# An antibody Fv against an FMN reductase-like protein

A glutamate on a surface loop faces two antibody arginines in the starting complex, amid aspartates and small hydrophobic residues. It belongs to the target, an NADPH-dependent FMN reductase-like domain-containing protein from unclassified Candidatus Eisenbacteria. All structures here are computed, and each binding change reflects how a prediction model rates that mutant's interface, not a measurement.

Target sequence: MVSARGRSLVALDGSPVRGGSVDLLLEAVCDGARAAGGEATHVVCDGLEVKPCQACGPDATTGFCVFHDDMDGVYAALRDAHAVVVGSPIYFDAVSAQLKLVMDRCNCITPLVRRPGGGEGFRPLWPRTRRGAFVTACSTRHRYDLAERSVRGFLKWIGARWEETLAWQHEDNDAGSVARDPALLERARALGRRLIEAAPLEV

Starting Fv: VH: EVQLQQSGAELVKPGASVKLSCKASGYTSDNDVVHWVKQRPGRGLEWIGRIFPVLDLIKYNEKFKSKATLTVDKPSSTAYMQLSSLTSEDSAVYYCARREVVGYTKAQYWGQGTTLTVSS VL: QAVVTQESALTTSPGETVTLTCRSSTGAVTTSNYANWVQEKPDHLFTGLIGGTSNRMPGVPARFSGSLIGNKAALTITGAQTEDEAIYFCALLYDLYRVFGGGTKLTVL

Backbone model:
Amino acid sequence: MVSARGRSLVALDGSPVRGGSVDLLLEAVCDGARAAGGEATHVVCDGLEVKPCQACGPDATTGFCVFHDDMDGVYAALRDAHAVVVGSPIYFDAVSAQLKLVMDRCNCITPLVRRPGGGEGFRPLWPRTRRGAFVTACSTRHRYDLAERSVRGFLKWIGARWEETLAWQHEDNDAGSVARDPALLERARALGRRLIEAAPLEV
Amino acid sequence: EVQLQQSGAELVKPGASVKLSCKASGYTSDNDVVHWVKQRPGRGLEWIGRIFPVLDLIKYNEKFKSKATLTVDKPSSTAYMQLSSLTSEDSAVYYCARREVVGYTKAQYWGQGTTLTVSS
Amino acid sequence: QAVVTQESALTTSPGETVTLTCRSSTGAVTTSNYANWVQEKPDHLFTGLIGGTSNRMPGVPARFSGSLIGNKAALTITGAQTEDEAIYFCALLYDLYRVFGGGTKLTVL
Repeated sequence: MVSARGRSLVALDGSPVRGGSVDLLLEAVCDGARAAGGEATHVVCDGLEVKPCQACGPDATTGFCVFHDDMDGVYAALRDAHAVVVGSPIYFDAVSAQLKLVMDRCNCITPLVRRPGGGEGFRPLWPRTRRGAFVTACSTRHRYDLAERSVRGFLKWIGARWEETLAWQHEDNDAGSVARDPALLERARALGRRLIEAAPLEV
Repeated sequence: EVQLQQSGAELVKPGASVKLSCKASGYTSDNDVVHWVKQRPGRGLEWIGRIFPVLDLIKYNEKFKSKATLTVDKPSSTAYMQLSSLTSEDSAVYYCARREVVGYTKAQYWGQGTTLTVSS
Repeated sequence: QAVVTQESALTTSPGETVTLTCRSSTGAVTTSNYANWVQEKPDHLFTGLIGGTSNRMPGVPARFSGSLIGNKAALTITGAQTEDEAIYFCALLYDLYRVFGGGTKLTVL
């Protein structure tokens, strides 16, 4: 299968837990993309040294964020990605703070610009031909629909269409408990394969 | 237990190049950030640069950007720093330090240092 | 170009609490500077103590703590011991660039 060659998948991982269920699910997604002949980059947001967004607007010269930190590498990976998967635990109905930090720093990717005749519009800096997904883990007592809504908005902002959500809902909170569900891990691998093999979206 | 083993002392001539190594053992993460630091007597520590392999992101101190080249061999968990066009100002002890990118402590481990002597 | 300033030397006694500081020429030190503290003992033995302002590394004694105090990063040793006699460096992050302070020689008498 040569359809995935030269394509990359980026997984943004909002989990602070090494070997936790979100980490394992995203590893499986990346493995699926690699098995299909693509490349995959698993970015652990908690390992980044980045400043939170300061609402200063994009650099007038480059159109990107004025800060230069680990986000420089994240922007390059996301710009070049064929597919983007976002993963997070559910904290207070939301994604983790670590992931939200990264999401907020992407605001400048689609800057608001003034049109010549007046008024304003958004000018996307990246192609809108990509696909994405959300991966999460939470207890069965938690809802993830609000976090999913936030992630879908983020994916759209960076030029990716949300295709599906893969969720591990559990009764015990052991780190990495998803390992006891090999079928879900296989679904995560299949998701990665599908995303890297899918043709770019038409506008 | 993580241990960083740096390559042995080097004695080289001016104008040559040298490649220093830093190998991690005790865990298998190939995504850690690797920093390189120069120490000369009485001059404190100078940060040379770092490599973040997952992001393919390398940053050099401007003073060293034409002097040093940082690479990583992920399969062997070995980081390298090549120093080129050596002069006596490059004689120093060079350290690597690795920072974990996963885990709540973000542990940072230092190698034992490599002494480089540039002598005509 | 940023300059990071530390006390050149401090003297304390066993059992005392001592605080080392790390000042930035660019303004207040914040959590975005990801302050690191490293201990150098004789024969070039470097040990990372604190990363990300306050995160104590595995195996580092609990008497070492990191914080922000006033506009500076701080390393506090609560109940100093004779083995804590060493040089302590801080390093601050500016974007992708790290800057070391000049180091503080701590003497424990």

Numbering runs sequentially along each chain. Antibody residues are marked heavy-chain or light-chain; all others belong to the target. Each mutant is compared with the parent sequence, meaning the best design so far.

## The light-chain edge and the heavy-chain loops

What happens with glycine in place of light-chain Leu96?

Result: Predicted binding is weaker. In CDR-L3, the leucine lies against Asp69 and forms a backbone hydrogen bond with His68. Glycine keeps neither contact, and the antibody docks differently, perhaps because the more flexible loop no longer holds this edge.

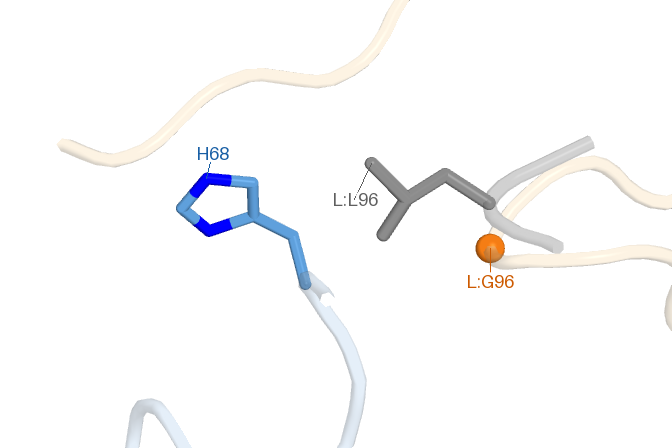
Glycine in place of light-chain Leu96 near His68, with the old binder overlaid on the new pose, the old side chain gray, the new residue orange and the target blue. These views use one predicted model apiece and draw its polar contacts as dashes; some don't hold up in repeat predictions, and the text doesn't count them.

What about serine in place of heavy-chain Val33, together with leucine in place of heavy-chain Phe52?

Result: The pair is predicted to boost binding and becomes the parent sequence. Position 33 has no lasting target contact either way, and leucine only grazes Leu48 and Asp70, where phenylalanine rested. Heavy-chain Asn31 now meets Val44 and hydrogen-bonds to the backbone of His42 and Val44, while heavy-chain Arg99 releases Glu49 and heavy-chain Val102 leaves Val44. Smaller side chains may let CDR-H1 settle against the target's strand, but neither swap can be credited alone.

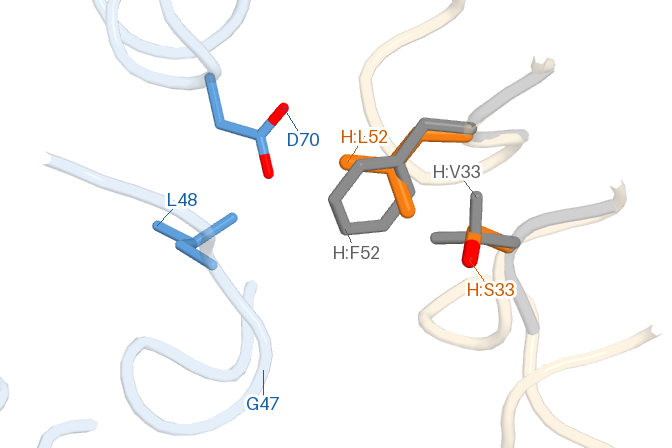
Serine in place of heavy-chain Val33 and leucine in place of heavy-chain Phe52, with Gly47, Leu48 and Asp70.

Does aspartate in place of heavy-chain Tyr104 matter?

Result: Predicted affinity is about the same, so the parent sequence stays. Neither residue engages the target from this CDR-H3 position. Heavy-chain Lys106 adds a hydrogen bond to the Asp46 backbone, without evident benefit.

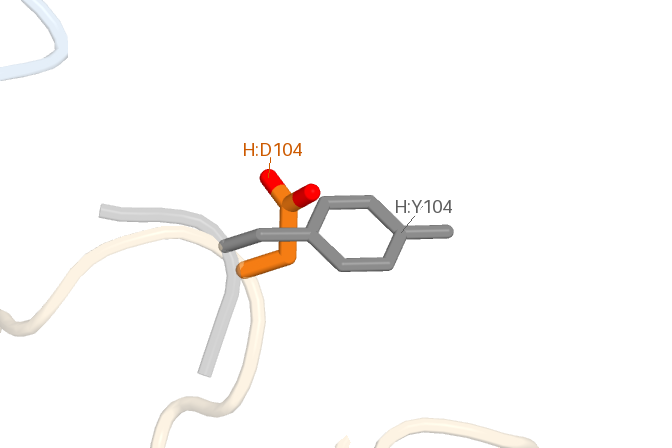
Aspartate in place of heavy-chain Tyr104, with no target residue close enough to draw.

What follows from isoleucine in place of heavy-chain Leu55, plus asparagine in place of light-chain Ser32?

Result: This mutant is a poorer predicted binder. The CDR-H2 leucine sits against Val43, Gly73 and Val74, whereas isoleucine meets Phe64 in a shifted pose. Heavy-chain Arg50 loses its salt bridge to Glu49, and heavy-chain Leu57 leaves Gly73. Light-chain position 32 stays clear of the target in both. Isoleucine's branch near the backbone may fit badly, although the swaps are not tested separately.

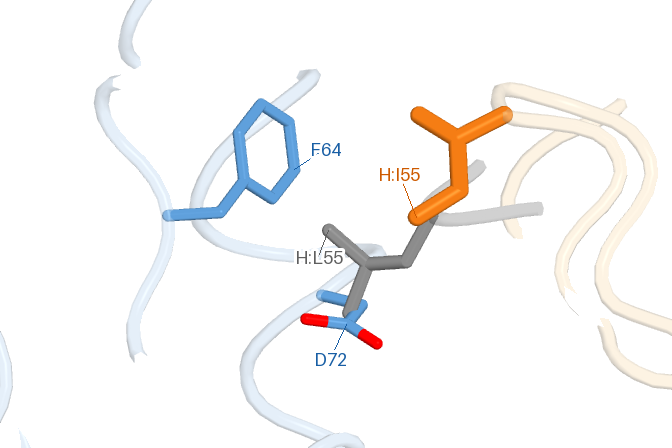
Isoleucine in place of heavy-chain Leu55, with Phe64 and Asp72, and the old binder overlaid on the new pose.

How does phenylalanine in place of heavy-chain Gln108 fare?

Result: Predicted affinity rises, and the swap is carried forward. Neither residue contacts the target, but heavy-chain Arg99 regains its packing and salt bridge with Glu49. The effect seems indirect, possibly through the way the ring supports CDR-H3.

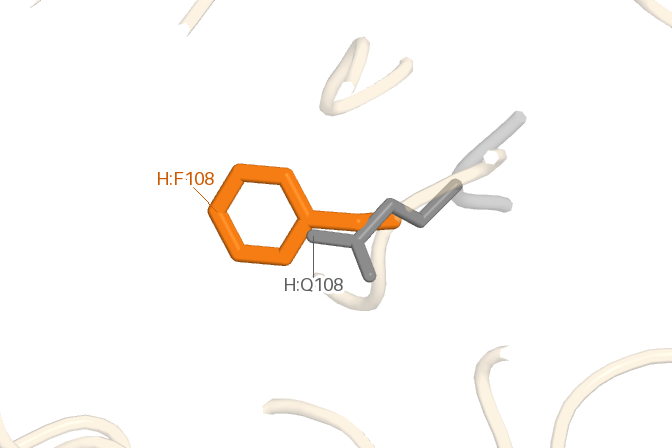
Phenylalanine in place of heavy-chain Gln108, with no target residue near enough to show.

## The light chain around Glu49

What does phenylalanine in place of light-chain Tyr34 do?

Result: Predicted binding is essentially unchanged, and tyrosine stays. Both CDR-L1 rings lie against Glu49, suggesting that the hydroxyl adds little.

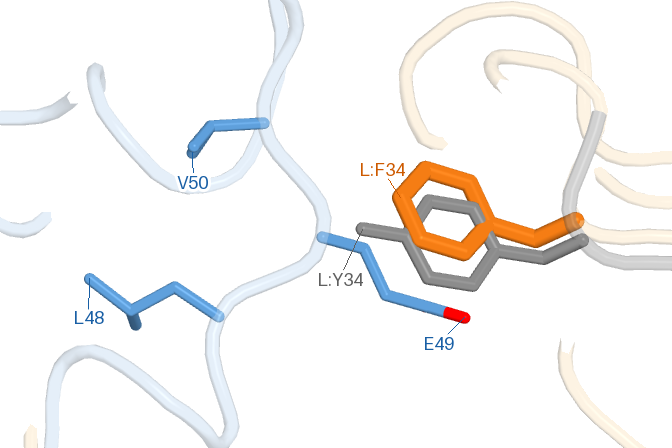
Phenylalanine in place of light-chain Tyr34, beside Leu48, Glu49 and Val50.

And glycine in place of light-chain Leu93?

Result: The mutant scores level with the parent sequence in the prediction and is not kept. Glycine gives up the leucine's contact with Glu49, but light-chain Leu96 now touches that glutamate and may compensate.

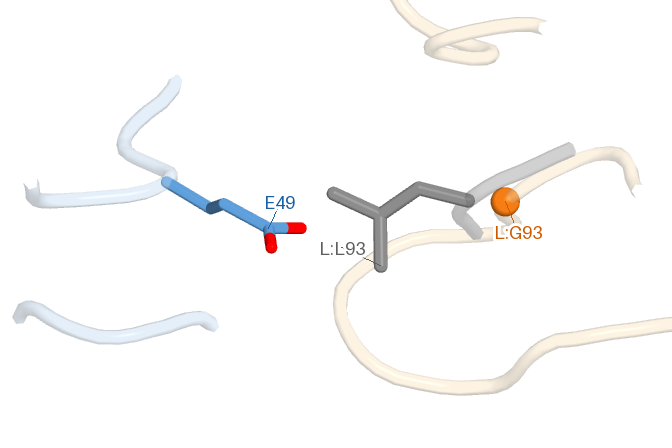
Glycine in place of light-chain Leu93, near Glu49.

## CDR-H2 against the helix

What happens with asparagine in place of heavy-chain Leu55?

Result: Predicted binding is far weaker. The parent's leucine covers Gly73 and Val74, while the mutant cannot be placed reliably on the target. Asparagine is similar in size but polar, so this patch probably needs a hydrophobic partner.

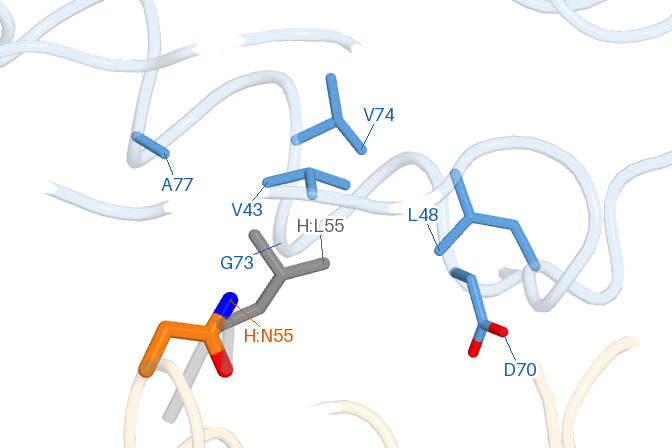
Asparagine in place of heavy-chain Leu55, overlaid on the parent's pose near Val43, Leu48, Gly73 and Val74.

What about leucine in place of heavy-chain Arg50?

Result: Predicted affinity falls. Arginine forms salt bridges with Glu49 and Asp70; leucine reaches neither, and heavy-chain Leu57 loses Gly73. Heavy-chain Leu55 gains Val43 and light-chain Tyr34 bonds to the Val50 backbone, but these apparently cannot offset leaving the acids without this polar partner.

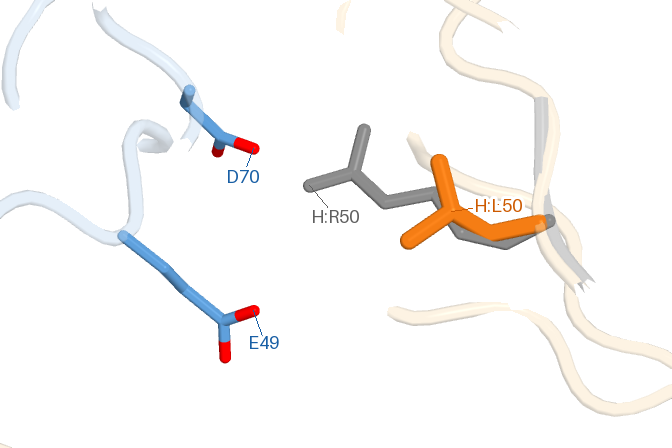
Leucine in place of heavy-chain Arg50, with Glu49 and Asp70.

How does histidine in place of heavy-chain Arg50 compare?

Result: Predicted binding holds roughly steady, and arginine is retained. Histidine gives up those salt bridges and only brushes Asp70, while heavy-chain Lys59 pairs with Asp72. Histidine's polarity, the new ion pair, or both may explain why it fares better than leucine.

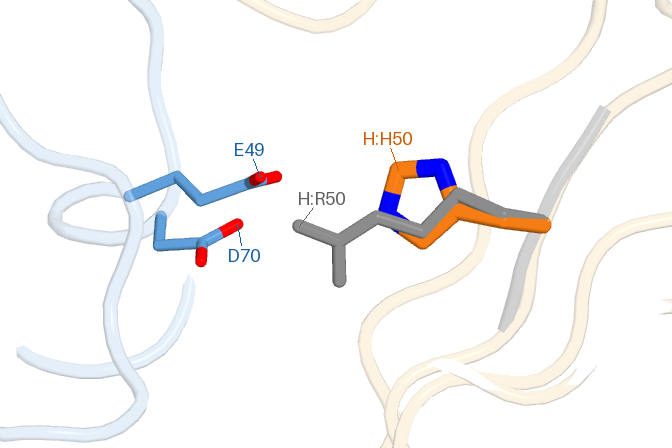
Histidine in place of heavy-chain Arg50, with Glu49 and Asp70.

What changes with phenylalanine in place of heavy-chain Leu55?

Result: The mutant is a comparable predicted binder, so leucine stays. The ring keeps Gly73 and Val74 and extends to Val43, Leu48 and Ala77. However, heavy-chain Val54 loses Val43, and heavy-chain Leu57 loses Asp70 and Gly73. The larger hydrophobic group seems to gain contact at its neighbors' expense.

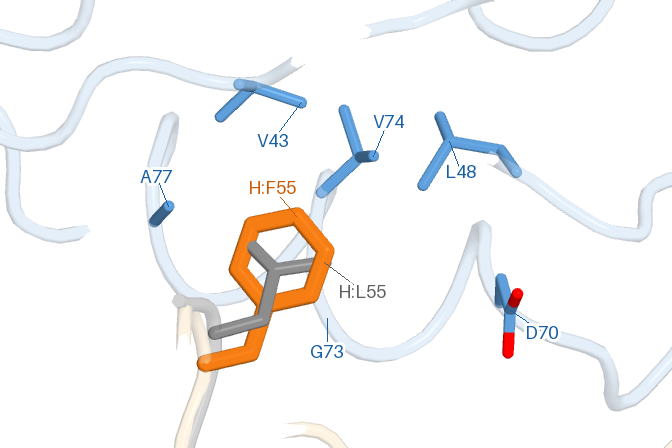
Phenylalanine in place of heavy-chain Leu55, among Val43, Leu48, Gly73, Val74 and Ala77.

## The strand, Arg18 and the nearby acids

What does aspartate in place of heavy-chain Asn31 do?

Result: The swap is predicted to diminish binding. Aspartate still touches Val44 and forms a salt bridge with Arg18, but the hydrogen bonds to the His42 and Val44 backbone disappear, as does heavy-chain Val54's contact with Val43. An amide can both donate and accept hydrogen bonds, which probably suits the strand better than a carboxylate does.

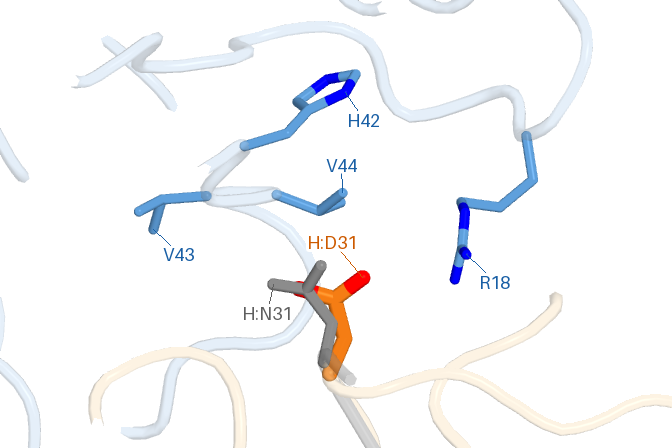
Aspartate in place of heavy-chain Asn31, with Arg18, His42, Val43 and Val44.

What about isoleucine in place of heavy-chain Arg50, along with isoleucine in place of heavy-chain Val102?

Result: Predicted affinity falls sharply. In the parent, the arginine bridges Glu49 and Asp70 and the valine rests against Arg18; the mutant yields no trustworthy docking. A nonpolar residue beside the acids is a plausible cause, as with leucine, but the share due to each swap is unknown.

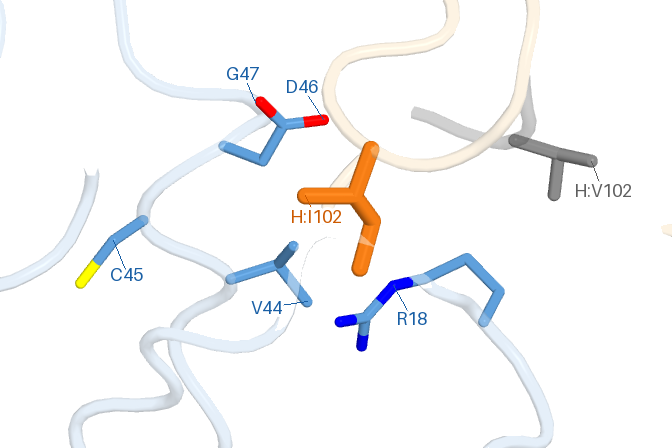
Isoleucine in place of heavy-chain Val102, overlaid on the parent's pose near Arg18, Val44 and Asp46.

How does proline in place of heavy-chain Val54 fare?

Result: It scores below the parent sequence in predicted binding. Valine sits against Val43, whereas proline only skims Thr41 and His42. Heavy-chain Tyr27 gains Arg18 and heavy-chain Leu52 gains Asp70, but the lost hydrophobic contact or proline's backbone constraint may outweigh them.

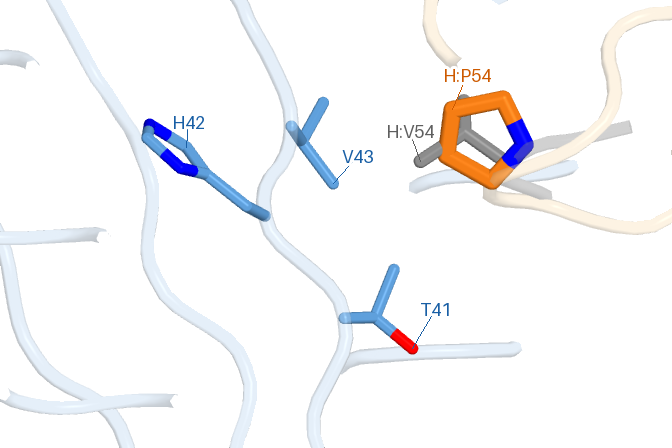
Proline in place of heavy-chain Val54, beside Thr41, His42 and Val43.

## The stretch from Phe67 to Asp72

What does glycine in place of light-chain Leu96 do in the current parent sequence?

Result: Predicted binding is stronger, and the swap is kept. Leucine lies against His68 and Asp69, which glycine hardly reaches. Light-chain Asp95 trades its salt bridge with Lys51 for contact with Phe67 and a hydrogen bond to the His68 backbone, and heavy-chain Lys59 pairs with Asp72. The same swap weakened predicted binding in the starting design; the heavy-chain changes since then may hold the pose while CDR-L3 rearranges.

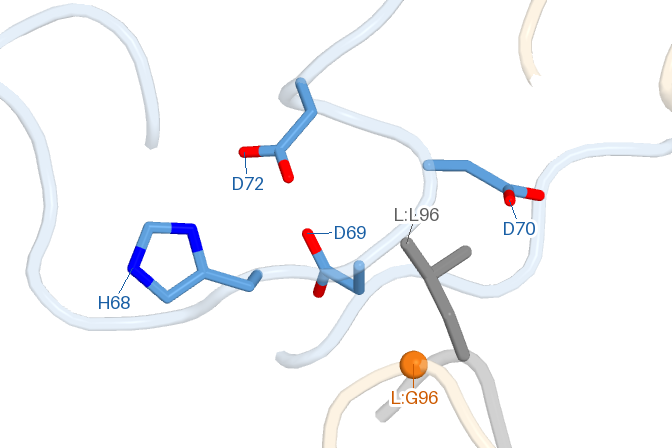
Glycine in place of light-chain Leu96, with His68, Asp69, Asp70 and Asp72.

What about isoleucine in place of heavy-chain Leu52?

Result: Predicted affinity hardly moves, so leucine remains. Isoleucine sits more firmly against Asp70, but the heavy-chain Lys59 bridge to Asp72 is lost. Val43 passes from heavy-chain Val54 to heavy-chain Leu55, and heavy-chain Val101 moves from Val44 to Gly47. These exchanges appear to cancel.

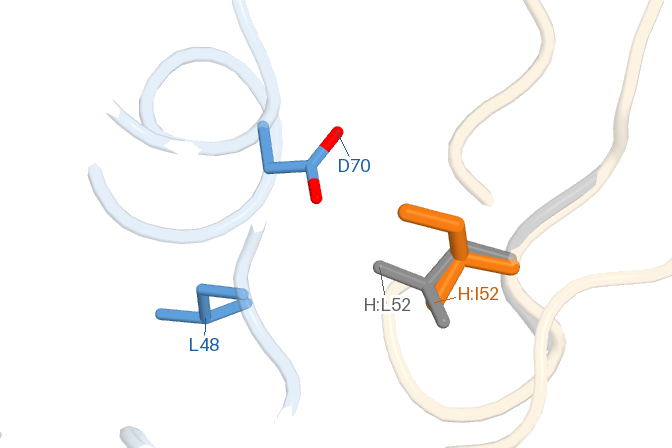
Isoleucine in place of heavy-chain Leu52, with Leu48 and Asp70.

## The whole interface

The best design carries heavy-chain Ser33, Leu52 and Phe108 and light-chain Gly96. It is a far better predicted binder than the start, with a confidently modelled interface, although none of these residues makes substantial target contact itself.

Final Fv: VH: EVQLQQSGAELVKPGASVKLSCKASGYTSDNDSVHWVKQRPGRGLEWIGRILPVLDLIKYNEKFKSKATLTVDKPSSTAYMQLSSLTSEDSAVYYCARREVVGYTKAFYWGQGTTLTVSS VL: QAVVTQESALTTSPGETVTLTCRSSTGAVTTSNYANWVQEKPDHLFTGLIGGTSNRMPGVPARFSGSLIGNKAALTITGAQTEDEAIYFCALLYDGYRVFGGGTKLTVL

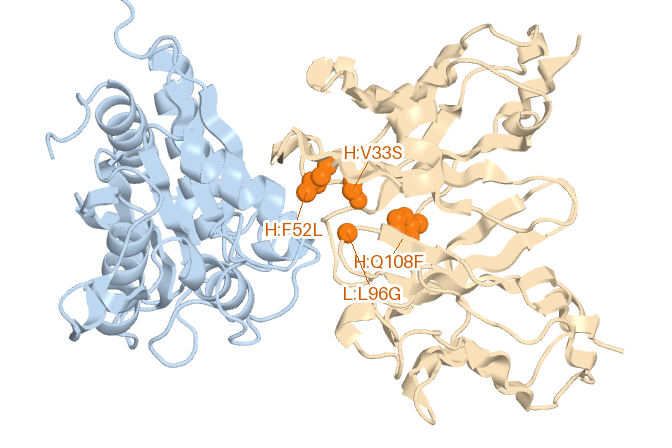
The final complex, with the target pale blue, the binder pale orange and side chains that differ from the start as orange spheres.

The predictions favor positive partners for the target's acids: heavy-chain Arg99 and light-chain Arg98 at Glu49, and heavy-chain Arg50, Lys59 and Lys106 at Asp70, Asp72 and Asp46, respectively. Of these, only position 50 is varied, and it tolerates histidine. They also favor leucine or phenylalanine at heavy-chain 55 over Gly73 and Val74, valine at heavy-chain 54 against Val43, and asparagine at heavy-chain 31 along the strand's backbone.

They disfavor an aliphatic residue at heavy-chain 50, asparagine at 55, proline at 54 and aspartate at 31. Glycine at light-chain 96 is favored only with the heavy-chain swaps present, so a swap's predicted value depends on its parent sequence.